# Side-chain replacements in a minibinder against a response regulatory domain

A cysteine, set in a helix among leucines, phenylalanines and acidic residues, marked the site on this target, a response regulatory domain-containing protein from Acetobacteraceae. The binder was a 93-residue minibinder.

Target sequence: MNASLAVLVVEDDFLIRTCLMEFLQDSGMAVREAENCAEAAEAVRSEPVLHALVADLTLPDGDGMAITHLARDKWPDLPVIYISGHGALRRDETSGDPARDRFISKPYTLASILEAIEDMTGSSTS

Starting binder: SRREMRRYRRIARFARRLARRIGRHLYQKLRRRGLARDPRLARRQMRRAVRVLLEGSLGDLLDNPEIRAAAAEAEDEFVEEVMADYLEAAAAD

Predicted starting complex, target first:
Amino acid sequence: MNASLAVLVVEDDFLIRTCLMEFLQDSGMAVREAENCAEAAEAVRSEPVLHALVADLTLPDGDGMAITHLARDKWPDLPVIYISGHGALRRDETSGDPARDRFISKPYTLASILEAIEDMTGSSTS
Amino acid sequence: SRREMRRYRRIARFARRLARRIGRHLYQKLRRRGLARDPRLARRQMRRAVRVLLEGSLGDLLDNPEIRAAAAEAEDEFVEEVMADYLEAAAAD
Repeated sequence: MNASLAVLVVEDDFLIRTCLMEFLQDSGMAVREAENCAEAAEAVRSEPVLHALVADLTLPDGDGMAITHLARDKWPDLPVIYISGHGALRRDETSGDPARDRFISKPYTLASILEAIEDMTGSSTS
Repeated sequence: SRREMRRYRRIARFARRLARRIGRHLYQKLRRRGLARDPRLARRQMRRAVRVLLEGSLGDLLDNPEIRAAAAEAEDEFVEEVMADYLEAAAAD
């Protein structure tokens, strides 16, 4: 039973998005990418299933947390990993439930994103 | 320190494995955008991708000047590996 985890990655930097997408795909995930809030909203509307969302908090057309709101109308328990700029991991970013919301500061390891997804989805095969 | 250098080497080996595979994917994305014909742009993009792999993994280890120097040399080496993969994809096209 090797169903791939479906992950939406929202990041406006083409190269950062490509590196993260390739790393997660190499790890066996089905990855949809979006470069802004508008594309992320379309992905949420069109995808039949998502198991996790990885979103940059700063996007050219809005706040990455707004995407969480939209996605959770459809998947109420969707795990979300937020990527934040330096110094942004304070009370606001750690006030949520770590089983549903995780904040990872830049610079981050690609492996830490994978580990967070696996931990929050309970999908690790151990 | 020797502990820091061992940790660095582990991270660098991982980044090299990804570097060997990412050039063809970046080629295809640049080609779809009509940007694959500018080799200086392609090289700048490959260097940035390598930097994401290395700096995103190393964090505080870059405070060590020996590691900073090793990472700078690794960046150059990995860019050549990504470019080789990129050019191989371009030649097959």

All structures and binding effects here were inferred by computation, not observed. Each round began from the running best, and residues belong to the binder unless marked as the target's.

## Round 1: tyrosine in place of Phe14

The starting design could not be placed reliably on the target, so Phe14, in the binder's first helix, had no assignable partners. The tyrosine variant was predicted to bind about equally. Its placement was still uncertain with the added hydroxyl, and the start remained the running best.

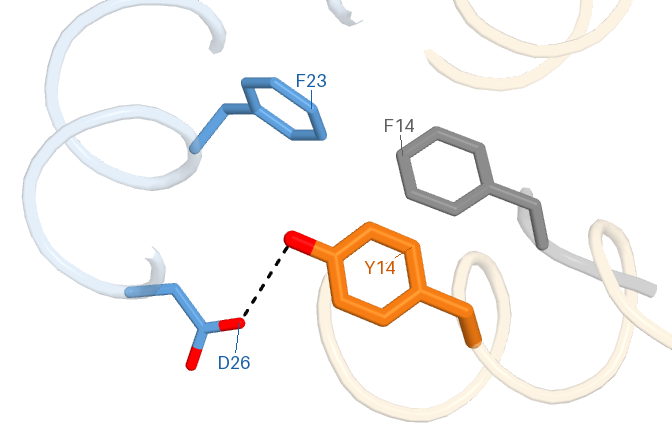
Tyrosine (orange) in place of binder Phe14 (gray), with target Phe23 and Asp26 (blue). Dashes in these pictures mark polar contacts in a single prediction; only those that persist from model to model count as bonds in the text.

## Round 2: isoleucine in place of Leu26

Leu26, further along the first helix, likewise had no defined contacts. The predicted effect of isoleucine on affinity was highly beneficial. The binder now took a definite position, with Ile26 against target Leu15. Branching nearer the backbone may have fitted that leucine better, though this contact hardly explained so large a change. Ile26 was carried forward.

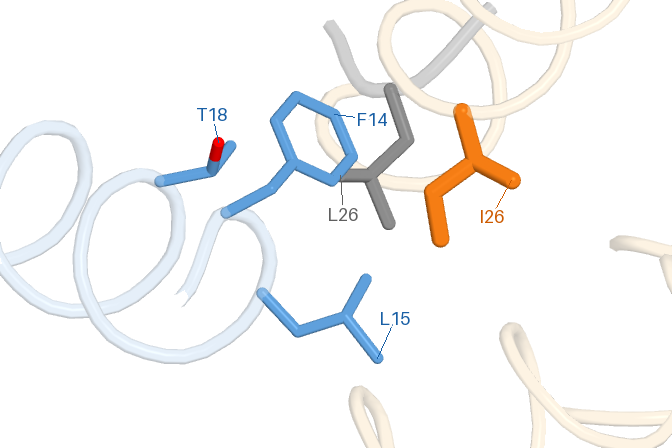
Isoleucine in place of Leu26, with target Phe14, Leu15 and Thr18.

## Round 3: phenylalanine in place of Leu18

Leu18, in the first helix, rested against target Phe23 and Asp26. Incorporating phenylalanine was expected to reduce affinity sharply. The complex lost its defined arrangement, perhaps because a rigid ring could not fit where leucine had.

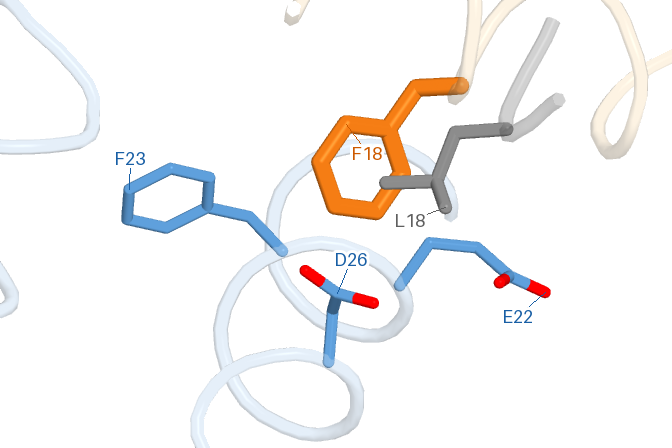
Phenylalanine in place of Leu18, with target Glu22, Phe23 and Asp26.

## Round 4: tyrosine in place of Ala49

Ala49, in the second helix, only grazed target Leu15 and Cys19. The tyrosine variant was modelled as binding far less strongly. It could not be placed reliably, suggesting that alanine's light contact had reflected a narrow gap with no room for a ring.

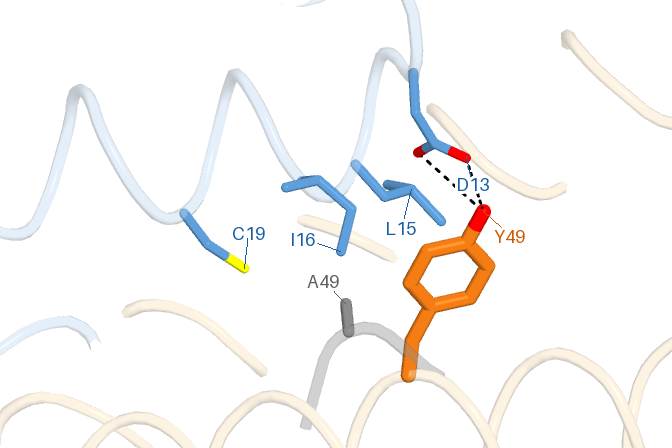
Tyrosine in place of Ala49, with target Asp13, Leu15, Ile16 and Cys19.

## Round 5: tyrosine in place of Arg17

Arg17 formed a salt bridge from the first helix to target Asp26. The tyrosine variant was predicted to bind far worse. No dependable binding geometry remained, plausibly because a neutral phenol could not replace the charge pair.

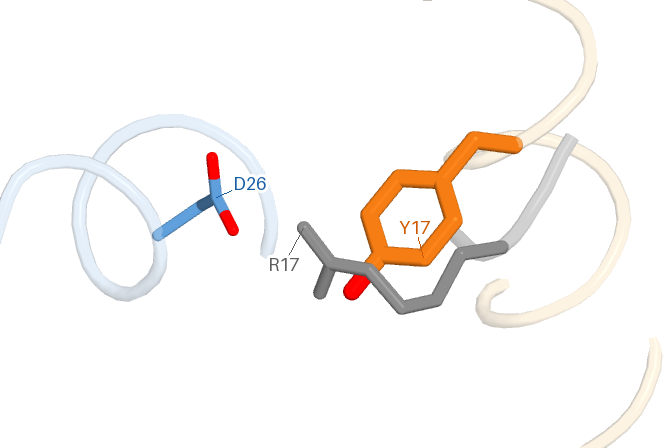
Tyrosine in place of Arg17, with target Asp26.

## Round 6: proline in place of Glu55

Glu55, late in the second helix, brushed target Thr109. The computed effect of proline on affinity was severely detrimental. The binder's position became uncertain. Proline lacks an amide hydrogen and restricts the backbone, so a distorted helix seemed a likelier cause than the lost contact.

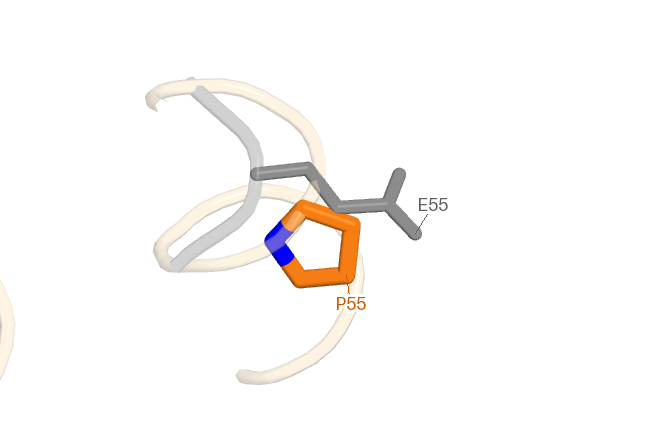
Proline in place of Glu55, with no target residue near enough to draw.

## Round 7: alanine in place of Arg21, isoleucine in place of Arg48, aspartate in place of Glu55

In the first helix, Arg21 lay against target Glu22 and paired with its charge. In the second, Arg48 bridged to target Asp13 and leaned on target Leu15, while Glu55 skimmed target Thr109. Incorporating all three replacements was expected to reduce affinity greatly. No clear complex emerged. Removing the arginines' salt bridges was a plausible cause, but no single replacement could be blamed.

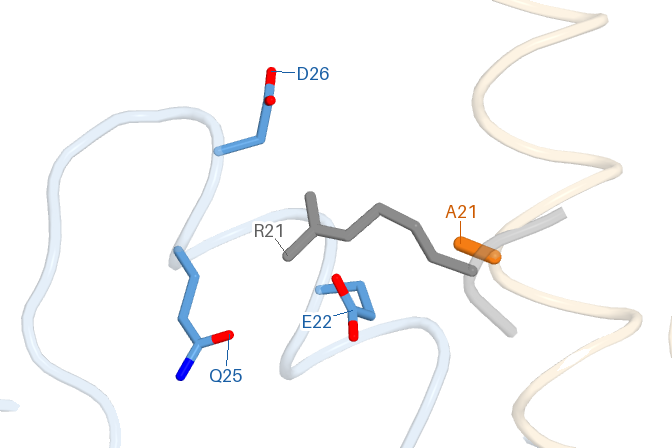
Alanine in place of Arg21, overlaid on the earlier design's pose, with target Glu22, Gln25 and Asp26.

## Round 8: lysine in place of Leu53

Leu53, in the second helix, just reached target Leu110. The lysine variant was predicted to bind much less strongly. It found no settled position, possibly because a charge was costly to bury beside nonpolar side chains.

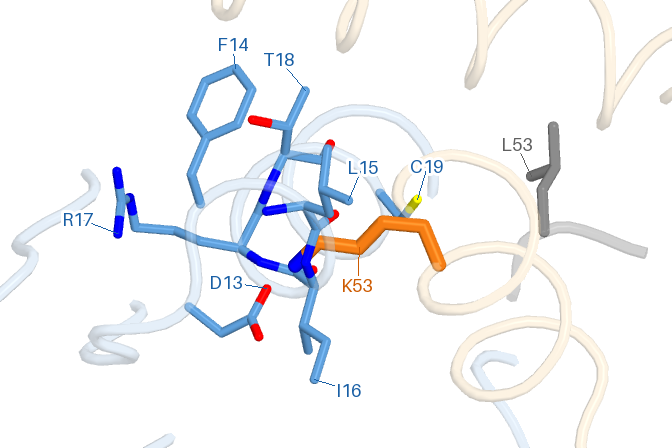
Lysine in place of Leu53, overlaid on the earlier design's pose, with target residues Asp13 through Cys19.

## Round 9: isoleucine in place of Val52

Val52, in the second helix, sat against target Cys19. The isoleucine variant was modelled as binding better. Ile52 kept that contact and added target Leu15 and Ile16, while neighbouring Leu53 settled onto the same cysteine. The extra carbon probably filled a small hydrophobic gap. Ile52 joined Ile26 in the running best.

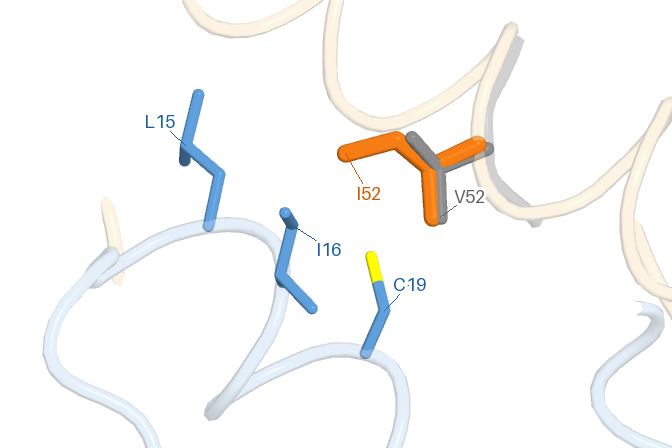
Isoleucine in place of Val52, with target Leu15, Ile16 and Cys19.

## Round 10: histidine in place of Lys29

Lys29, in the first helix, lay against target Phe14. The predicted effect of histidine on affinity was beneficial. His29 kept the same partner, while Arg21 lost a salt bridge to target Asp26. A flat imidazole may have suited the aromatic ring better than a flexible chain did. His29 was carried forward.

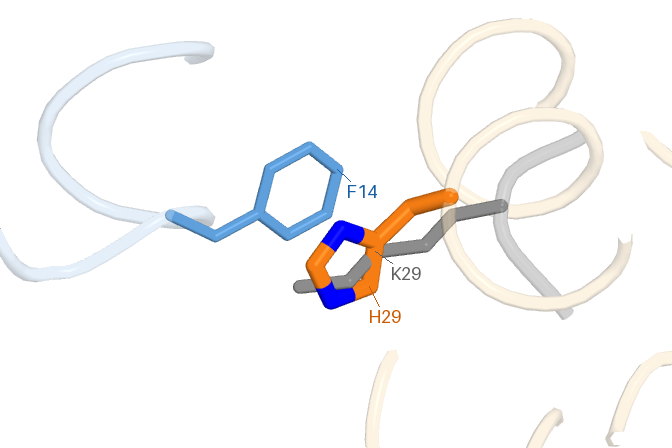
Histidine in place of Lys29, with target Phe14.

## Round 11: valine in place of His29

His29 now provided that contact with target Phe14. Incorporating valine was expected to reduce affinity substantially. Valine still touched the ring, Leu18 gained target Glu22 and Arg21 regained its bridge to target Asp26, but Leu53 came away from target Cys19. Short, branched valine probably covered the phenylalanine less well than either histidine or lysine.

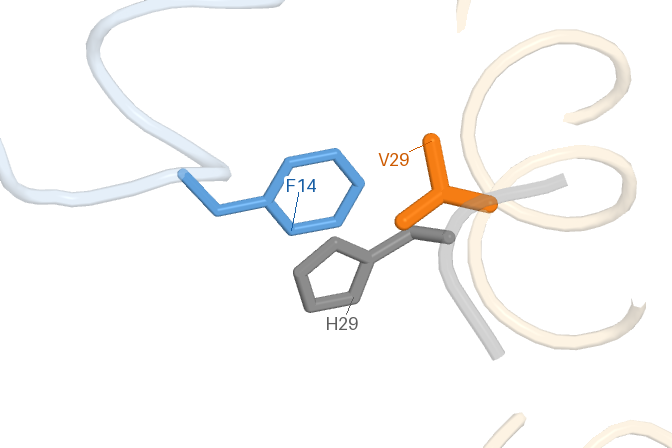
Valine in place of His29, with target Phe14.

## Round 12: methionine in place of Leu53

In the running best, Leu53 rested on target Cys19. The methionine variant was predicted to bind far less strongly. Yet it touched both Cys19 and Leu110 of the target, and Arg21 again bridged to target Asp26, so the contacts did not explain the loss. With lysine also disfavoured, this position seemed to prefer leucine's branched shape to a long, flexible chain.

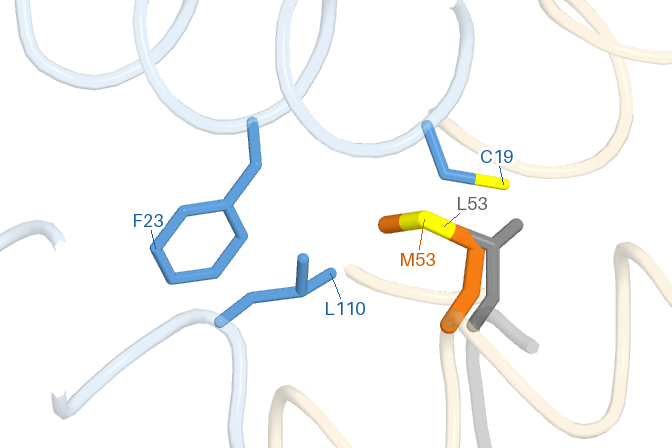
Methionine in place of Leu53, with target Cys19, Phe23 and Leu110.

## Round 13: methionine in place of Ile26

Ile26 sat against target Leu15. The methionine variant was computed to bind far worse. Met26 reached target Phe14 as well as that leucine, but Ile52 lost its own hold on target Leu15. Leucine and methionine had both fared poorly here, suggesting that isoleucine's beta branch mattered beyond simple hydrophobicity.

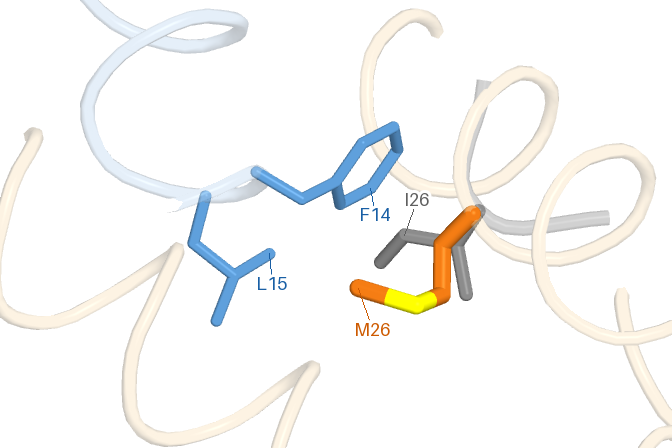
Methionine in place of Ile26, with target Phe14 and Leu15.

## Round 14: threonine in place of Gly59

Gly59, in the loop after the second helix, made glancing contact with target Thr109. The modelled effect of threonine on affinity was strongly detrimental. The contact stayed marginal, and distant Leu18 parted from target Asp26. The loop may have needed a backbone conformation most accessible to glycine.

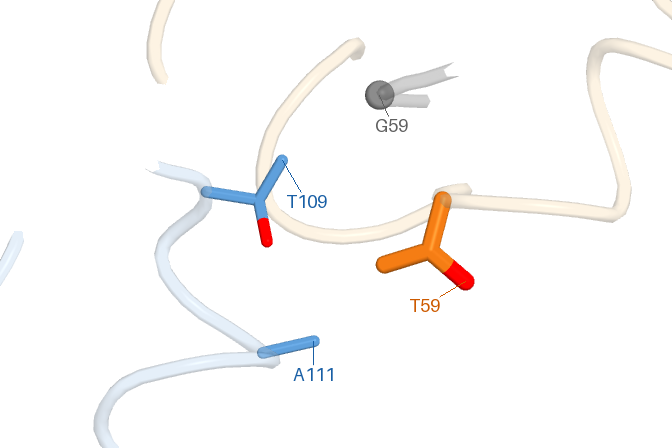
Threonine in place of Gly59, with target Thr109 and Ala111.

## Round 15: tryptophan in place of Gly59

Gly59 still lay just within reach of target Thr109. Incorporating tryptophan was expected to reduce affinity, though less severely than threonine. The indole made fuller contact with target Thr109, perhaps partly repaying the cost of losing glycine's flexibility.

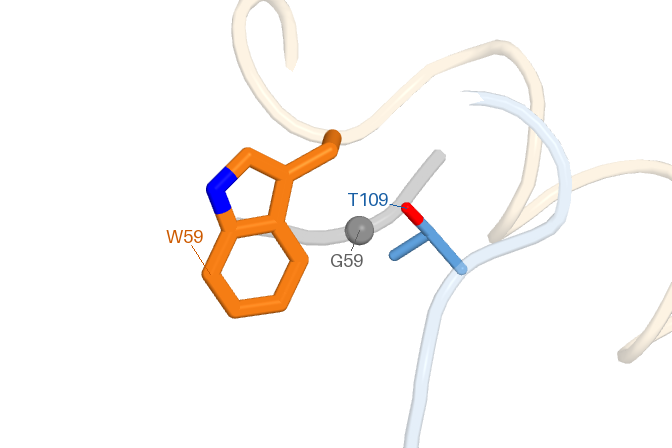
Tryptophan in place of Gly59, with target Thr109.

## Round 16: leucine in place of Arg21

Arg21 offered target Glu22 both packing and a salt bridge. The leucine variant was predicted to bind less strongly. It preserved only the packing, which suggested that the positive charge had been useful on this acidic flank.

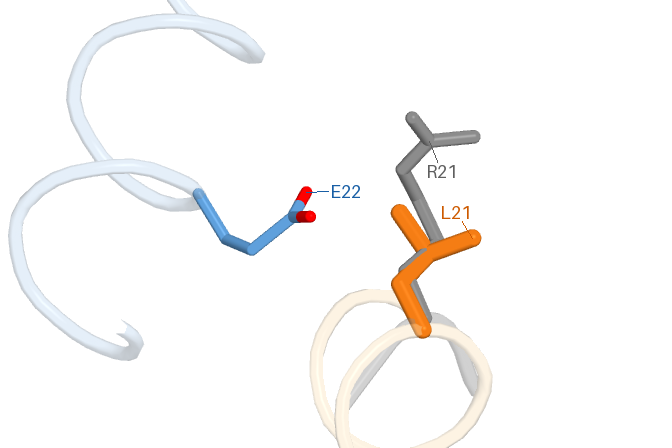
Leucine in place of Arg21, with target Glu22.

## Round 17: tryptophan in place of Leu18

Leu18 still lay against target Phe23 and Asp26. The tryptophan variant was modelled as binding far worse. Its ring traded those partners for target Cys19 and Glu22. As with phenylalanine, the aromatic group was probably too bulky for leucine's niche.

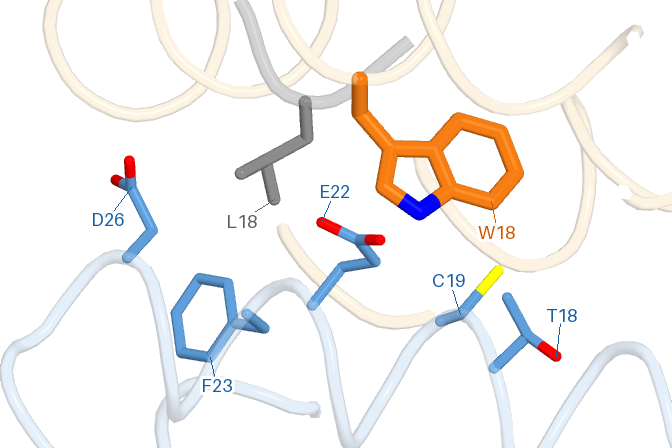
Tryptophan in place of Leu18, with target Thr18, Cys19, Glu22, Phe23 and Asp26.

## Round 18: arginine in place of Phe14, valine in place of Ile22, methionine in place of Ser57

In the binder's first helix, Phe14 contacted target Phe23 and Asp26, and Ile22 covered target Thr18, Cys19 and Glu22. Ser57, in the second, grazed target Phe23. The predicted effect of the three replacements on affinity was beneficial, and all were kept.

Arg14 lay along target Phe23, hydrogen-bonded to its backbone and to target Ser27, and formed a salt bridge with target Asp26. Val22 retained isoleucine's partners, Met57 pressed against target Phe23, and Leu18 gained target Glu22. Both the polar network and the added nonpolar contact may have helped, but their contributions could not be separated.

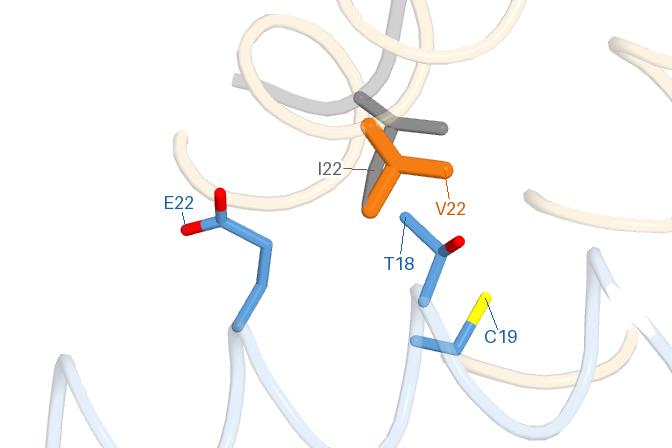
Valine in place of Ile22, with target Thr18, Cys19 and Glu22.

## The overall best design

The best variant carried Arg14, Val22, Ile26, His29, Ile52 and Met57. It was predicted to bind far better than the start, with a confidently modelled interface.

Final binder: SRREMRRYRRIARRARRLARRVGRHIYQHLRRRGLARDPRLARRQMRRAVRILLEGMLGDLLDNPEIRAAAAEAEDEFVEEVMADYLEAAAAD

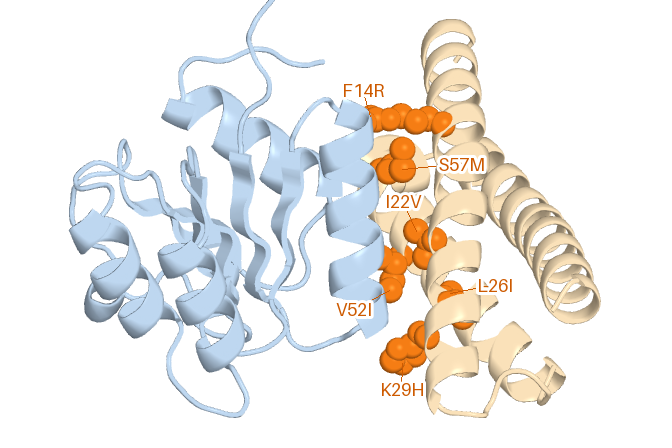
The whole final complex, with the target pale blue, the binder pale orange and side chains that differ from the start as orange spheres.

## What this target wanted from a binder

The predictions favoured closely fitted aliphatic side chains at the centre: isoleucines at 26 and 52 on target Leu15, with Ile52, Leu53 and Val22 around target Cys19. To either side, His29 suited target Phe14, while Leu18 and Met57 met target Phe23.

They also favoured positive charge opposite the acids, with Arg14 and Arg17 at target Asp26, Arg21 at target Glu22 and Arg48 at target Asp13. Support for Arg14, Val22, Arg48 and Met57 came only from combined replacements. Other modelled contacts were never varied: His25 hydrogen-bonded to target Glu22, Gln45 touched target Leu15, and Gly56 made backbone hydrogen bonds with target Leu110 and Ala111.

The predictions argued against aromatic rings at 17, 18 and 49, methionine at 26 and 53, lysine at 53, leucine at 21, valine at 29, proline at 55 and giving up Gly59. Shape and charge matching appeared to matter more than simply touching more of the target.